The target is a DUF192 domain-containing protein from Synechococcales.

Target sequence: MDVSPPQPQQLPLEAQWCVRDDTCVLLEVADQPEEQRLGLMQRPALPPLRGMWFPFKPARPLRFWMLNTIAPLDMVFVHQGEVIAIEADVPICPAMPCKSFGPMADADGVIELRAGEAKRLGVGVGNAVVIETIQSVTPSNDASE

Starting minibinder: QKKFTRKQIIEFLKLLEKEGRKKLSKEYSPDPFDFLKENTAYWLMQLVKKEGELPEDKILNAMKKIVEVNDFKNWEKLKKVALKLLKKVAQ

Predicted complex (target, then binder):
Amino acid sequence: MDVSPPQPQQLPLEAQWCVRDDTCVLLEVADQPEEQRLGLMQRPALPPLRGMWFPFKPARPLRFWMLNTIAPLDMVFVHQGEVIAIEADVPICPAMPCKSFGPMADADGVIELRAGEAKRLGVGVGNAVVIETIQSVTPSNDASE
Amino acid sequence: QKKFTRKQIIEFLKLLEKEGRKKLSKEYSPDPFDFLKENTAYWLMQLVKKEGELPEDKILNAMKKIVEVNDFKNWEKLKKVALKLLKKVAQ
């Protein structure tokens, strides 16, 4: 078990979630166990219309936490193509112990967004979630050099 | 005072997930044991890095606090299982 703060990961934008026809969230996809463990740890706040999708199979009650996370987030819990719960403006966890978040119901995925983004986009419980695979795009961080 | 090494704590947490799930899974819905192992491990490894070895009461206190901040029930039953497993890894 790695207990040191990790280096941040940046995954390709491989999916999208269109909250409405003209408004789509581009998603990094964390579908491998190590990617899911790392998530958005050590990442600055995401831009608007950006997120990370965490699929889980089989569905189960998911518990997410903010260990090693440096910007607050929204957590959107999804089951069978529908938002079932939203934890908005989840604060960072500066020191253990960390609280975990999630509904008491089965979920098959979580979308993490910058804090406030779910409200800004008008996302609520019951909204449809269709995760569409898109052609892989490297996030525009190449400008750093 | 009985103290536990990093290696013994890691073995304890592996056993806790396996044996705690076996003994207590019907009392918890949803099943917390993967979360408890992962979260307790992070905290205990930070403490071990600072202090070397940990006494039993620090291990149990860290677990108790994680249970409390996450509103998991039945700490006393989990504590009994944890104590038995700590004795097992201690030899």
């Amino acid at each position: 078990m790695d207990v040191s703060p990790p280096q941040p990961q940046q995954l390709p934008l491989e999916a999208q979630w269109c909250v409405r026809d003209d408004t789509c969230v581009l998603l990094e996809v964390a579908d491998q166990p190590e990617e899911q463990r790392l998530g958005l740890m050590q990442r600055p706040a995401l831009p608007p219309l950006r997120g990370m999708w965490f699929p889980f199979k089989p569905a189960r009650p998911l518990r997410f936490w903010m260990l090693n996370t440096i910007a607050p987030l929204d957590m959107v819990f999804v089951h069978q193509g529908e938002v079932i719960a939203i934890e908005a403006d989840v604060p960072i966890c500066p020191a253990m112990p960390c609280k975990s978040f999630g509904p008491m119901a089965d979920a098959d995925g979580v979308i993490e967004l910058r804090a406030g983004e779910a409200k800004r986009l008008g996302v609520g419980v019951g909204n449809a979630v269709v995760i569409e695979t898109i052609q892989s795009v490297t996030p525009s961080n190449d400008a750093s050099e | 005072q009985k103290k536990f090494t990093r290696k013994q704590i890691i073995e304890f947490l592996k056993l806790l997930e396996k044996e705690g799930r076996k003994k207590l899974s019907k009392e918890y819905s949803p099943d917390p044991f993967d979360f408890l192992k992962e979260n307790t491990a992070y905290w205990l490894m930070q403490l071990v890095k600072k202090e070397g070895e940990l006494p039993e009461d620090k291990i149990l206190n860290a677990m108790k606090k994680i249970v409390e901040v996450n509103d998991f029930k039945n700490w006393e039953k989990l504590k009994k299982v944890a104590l038995k497993l700590l004795k097992k890894v201690a030899q």

Every structure and change in binding described here is predicted by computation, not measured.

What happens when A41F puts an aromatic ring on helix 2 of the binder? Predicted affinity stays about the same. Ala41 rests against the target's Met1, and Phe41 reaches Val3 as well, but the wider contact brings no evident benefit. The starting design remains the incumbent, the best design so far.

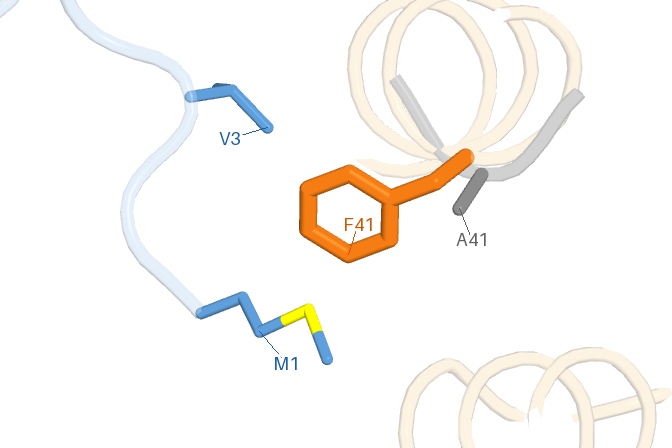
A41F beside Met1 and Val3, with the old side chain gray, the new one orange and the target's residues blue. Here and below, any dashes link polar atoms that lie close in one sampled model; some don't hold up in repeat predictions, and the text doesn't count them.

How does the binder respond to W43I, on the same helix? Its predicted affinity decreases, and the mutation is dropped. Trp43 lies against the target's Met96 and Pro97. The candidate cannot be placed reliably on the target, so its contacts are unknown, but a small branched side chain may be a poor substitute for a broad ring.

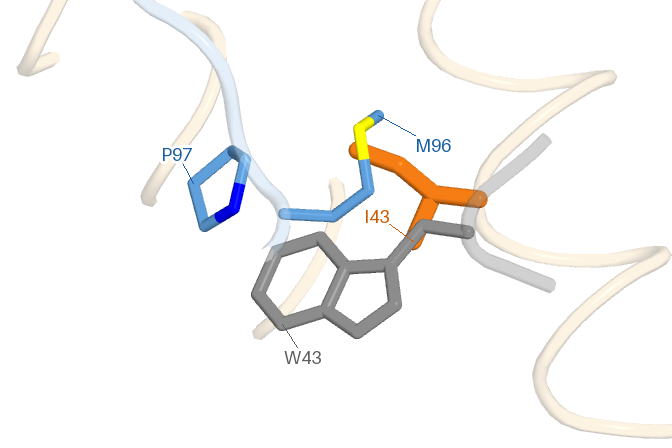
W43I with the target's Met96 and Pro97.

What about E38W on helix 2 together with V69D on helix 3? The pair decreases predicted affinity and is set aside. Glu38 only grazes the target's Met1 and Trp65, while Val69 meets its Pro97. Putting a charge against proline could be costly, but the new binding arrangement is uncertain and either mutation could be responsible.

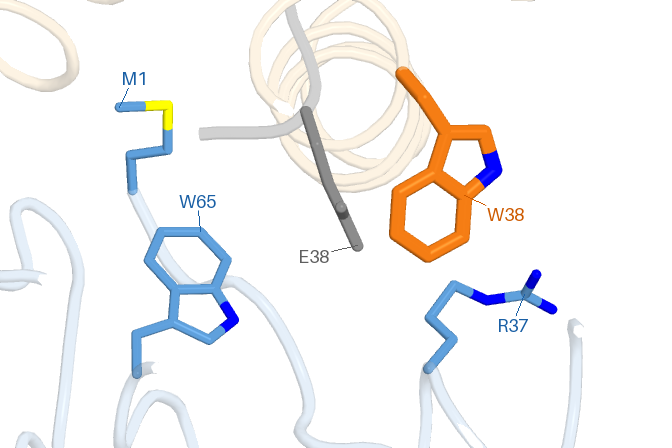
E38W with the target's Met1, Arg37 and Trp65.

Does it matter if N39L swaps an amide on helix 2 for a hydrocarbon? Predicted affinity hardly moves, so Asn39 stays. The two side chains have similar reach and both lean on the target's Trp65, which suggests that extra hydrophobicity alone offers little here.

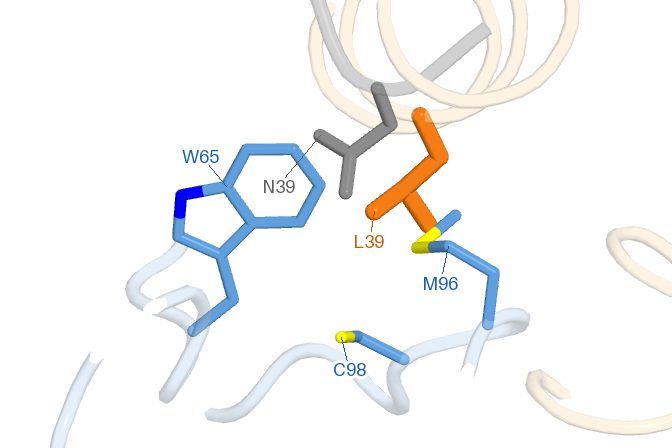
N39L near the target's Trp65, Met96 and Cys98.

How do F35M on helix 2 and N70Y on helix 3 fare together? Predicted affinity decreases, and neither is kept. In the incumbent, Phe35 sits against the target's Arg63 and Ser100, and Asn70 hydrogen-bonds to that serine's backbone and side chain. The candidate has no dependable placement, so disruption at either site is plausible.

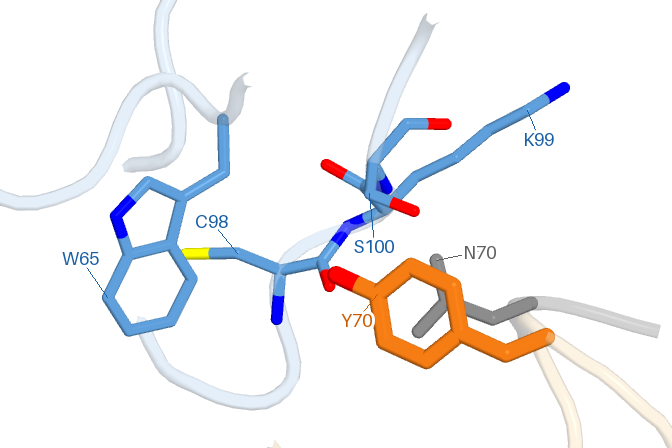
N70Y laid onto the earlier design's pose, with the target's Trp65, Cys98, Lys99 and Ser100.

What does I66W, a gain in bulk on helix 3, do? It decreases predicted affinity, leaving the incumbent in place. Ile66 just brushes the target's Pro97. Tryptophan may crowd the interface or disturb the binder's own packing, though without a trustworthy model of the complex this is conjecture.

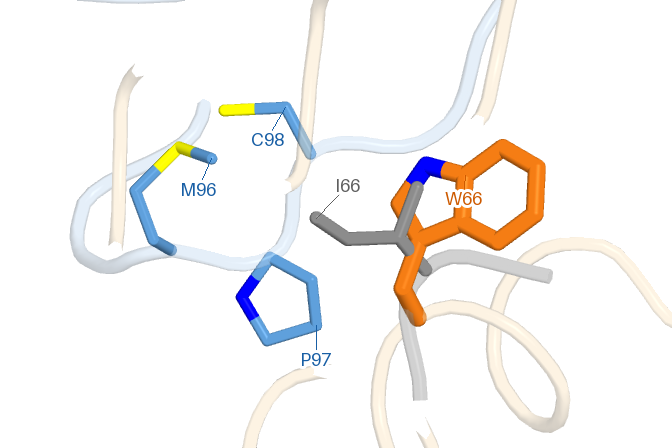
I66W with the target's Met96, Pro97 and Cys98.

What follows when R6L removes a positive charge from helix 1? Predicted affinity is essentially unchanged, and Arg6 is retained. Neither arginine nor leucine makes lasting contact with the target, which probably explains the indifference.

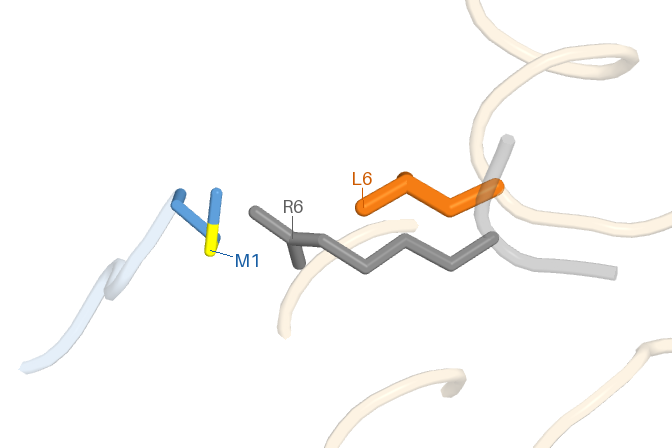
R6L, with the target's Met1 also drawn.

What if N39Q lengthens the amide side chain on helix 2 by one carbon? Predicted affinity increases, and this candidate becomes the incumbent. Gln39 keeps the contact Asn39 has with the target's Trp65, extends to Met96 and Cys98, and hydrogen-bonds to the Cys98 backbone. Since leucine makes no real difference, the likely advantage is a polar group with enough reach to find that backbone.

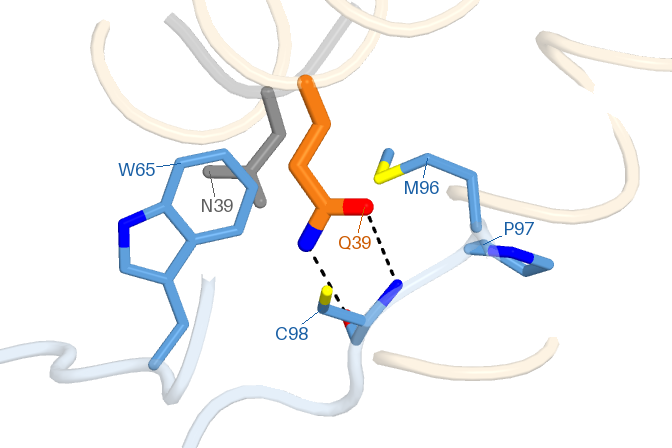
N39Q among the target's Trp65, Met96, Pro97 and Cys98.

What comes of trading a ring for an amide with Y42Q, a turn further along? Predicted affinity increases, so Gln42 is carried forward. Tyr42 touches the target's Met1, Val3, Leu67 and Met96 and hydrogen-bonds to the Val3 backbone, whereas Gln42 keeps only Leu67 and Met96. Meanwhile, the binder's Asn70 gains a hydrogen bond to the target's Cys98 backbone and a contact with Lys99. Releasing the target's N-terminus may let the binder settle more closely against this loop.

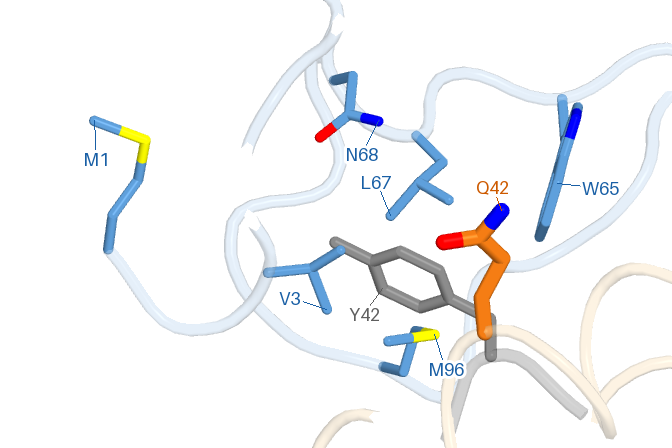
Y42Q with the target's Met1, Val3, Trp65, Leu67 and Met96.

What difference does the added hydroxyl of F35Y make on helix 2? Predicted affinity decreases, and Phe35 stays. In the incumbent it contacts the target's Arg63, Trp65 and Ser100, but Tyr35 retains only Trp65. The hydroxyl may not fit without shifting the ring.

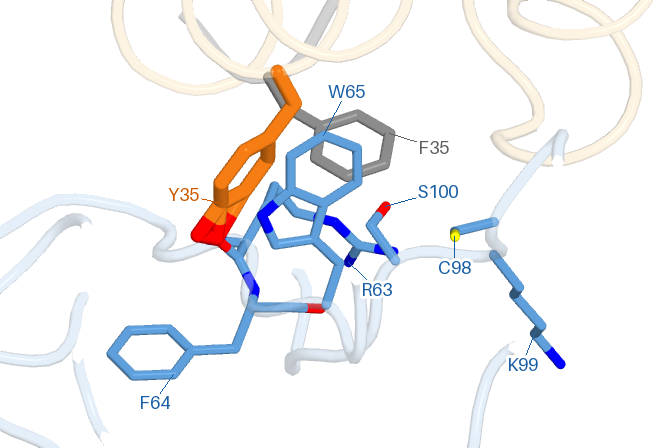
F35Y near the target's Arg63, Trp65 and Ser100.

What is the effect of trimming a helix 3 side chain with V69A? A decrease in predicted affinity rules the candidate out. Val69 spans the target's Pro97 and Lys99, while Ala69 reaches only Pro97. A lone methyl group seems too small to cover this stretch of loop.

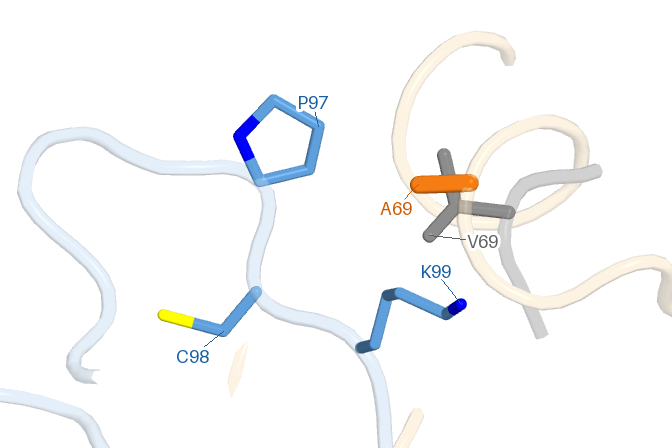
V69A beside the target's Pro97, Cys98 and Lys99.

How does leucine serve on helix 2 in W43L? Predicted affinity decreases sharply, and the incumbent stands. Trp43 covers the target's Met96 and Pro97, but Leu43 loses the proline. The binder's Phe35 also parts from the target's Arg63, and its Gln39 from Met96. Taken with W43I, this suggests that hydrophobicity is not enough: a flat aromatic face is well suited to stacking against proline.

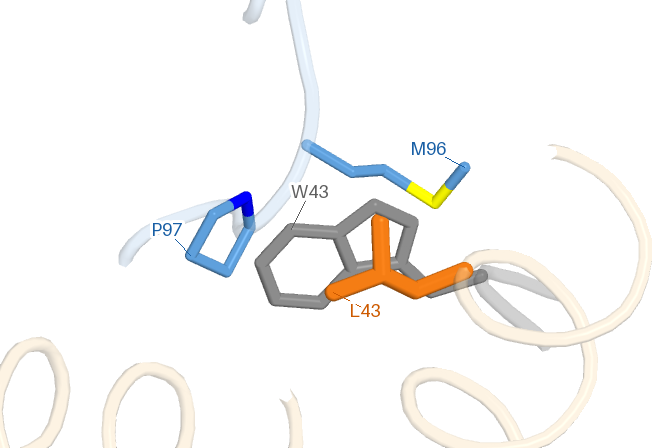
W43L with the target's Met96 and Pro97.

What happens when helix 2 takes both D31S and W43Y? Predicted affinity increases, and both join the incumbent. Asp31 contacts the target's Arg60 and Pro61, forming a salt bridge with the arginine; Ser31 instead hydrogen-bonds to the Pro61 backbone. Tyr43 preserves tryptophan's contacts with the target's Met96 and Pro97, consistent with an aromatic preference. Elsewhere, the binder's Lys49 picks up the target's Val3, and its Gln39 loses Met96. The gain cannot be assigned to either mutation alone.

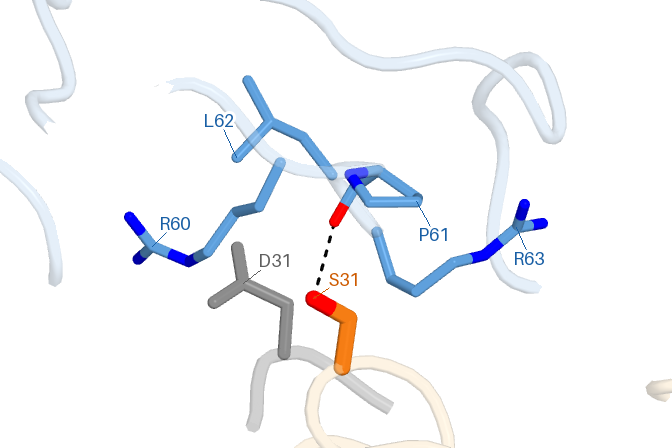
D31S with the target's Arg60, Pro61, Leu62 and Arg63.

Where do S31G and Q46E, also on helix 2, lead? They increase predicted affinity, making a new incumbent. Gly31 gives up serine's hydrogen bond and merely skims the target's Arg60, Pro61 and Arg63. However, the binder's Pro32 now meets Arg63, and its Asp34 forms a salt bridge with Arg60. Glu46 touches the target's Met96 just as Gln46 does. Glycine may let its neighbours move closer, though its effect cannot be separated from that of the new charge.

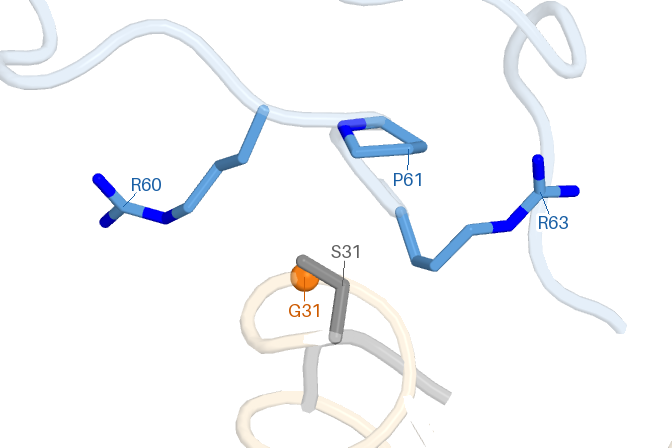
S31G beside the target's Arg60, Pro61 and Arg63.

What does Q39T, with its shorter polar side chain, do on helix 2? Predicted affinity decreases, so Gln39 remains. Glutamine contacts the target's Trp65, Pro97 and Cys98 and bonds to the Cys98 backbone, while threonine reaches only Trp65. The binder's Asn70 also loses its Cys98 hydrogen bond and Lys99 contact, although its Gln42 gains the target's Val3. Reach again appears to matter at position 39.

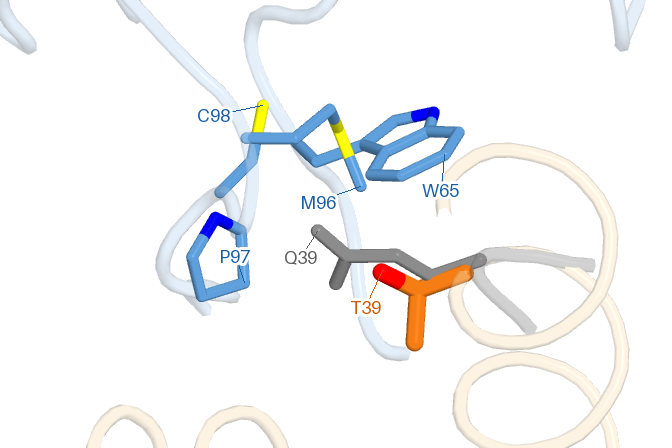
Q39T among the target's Trp65, Met96, Pro97 and Cys98.

How does the binder fare with two new tyrosines, G31Y on helix 2 and N70Y on helix 3? The decrease in predicted affinity is large, and both are discarded. Gly31 sits lightly by the target's Arg60, Pro61 and Arg63, while Asn70 hydrogen-bonds to Cys98 and Ser100 and touches Lys99. No reliable bound arrangement emerges, but bulky rings could crowd one site and break the bonds at the other. Both candidates containing N70Y lose ground, yet neither isolates it.

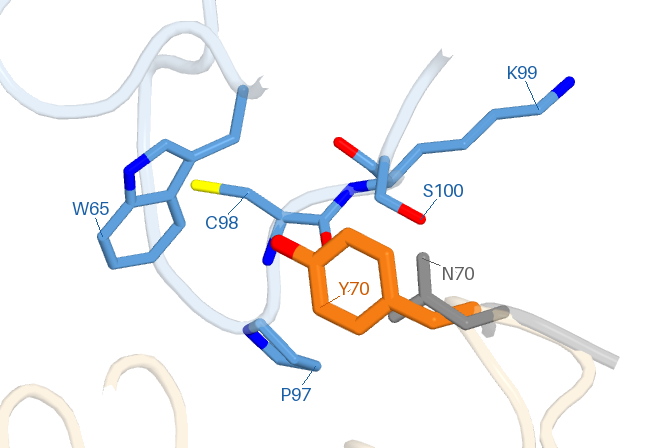
N70Y laid onto the earlier design's pose, with the target's Trp65 and Pro97 through Ser100.

The best design overall carries D31G, N39Q, Y42Q, W43Y and Q46E. Its predicted affinity is far higher than the starting design's, and its interface is modelled with confidence.

Final sequence: QKKFTRKQIIEFLKLLEKEGRKKLSKEYSPGPFDFLKEQTAQYLMELVKKEGELPEDKILNAMKKIVEVNDFKNWEKLKKVALKLLKKVAQ

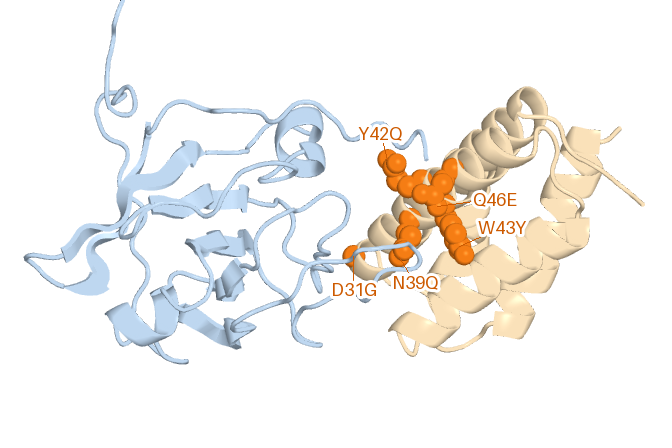
The final complex, with the target pale blue, the binder pale orange and side chains that differ from the start as orange spheres.

The predictions favor a binder whose helices 2 and 3 grip the target's loop from Met96 to Ser100, along with nearby Trp65. That calls for an aromatic ring at binder position 43 over Met96 and Pro97, and valine at 69 against Pro97 and Lys99. Amides supply the hydrogen bonds, with glutamine at 39 reaching the Cys98 backbone and asparagine at 70 engaging Cys98 and Ser100. Phenylalanine at 35 fits against Arg63, Trp65 and Ser100, and glutamine is preferred to tyrosine at 42, beside Trp65, Leu67 and Met96.

Around this core, the binder's Pro32 and Asp34 engage the target's Arg63 and Arg60 respectively, its Glu38 meets Arg37 and Trp65, and its Glu46 meets Met96. A small residue at 31 and glutamate at 46 are supported only by paired mutations.

The predictions argue against leucine or isoleucine at 43, shorter side chains at 39, tyrosine at 35, alanine at 69, tryptophan at 66 and, less certainly, tyrosine at 70. Extra contact with the target's N-terminus shows no predicted benefit by itself.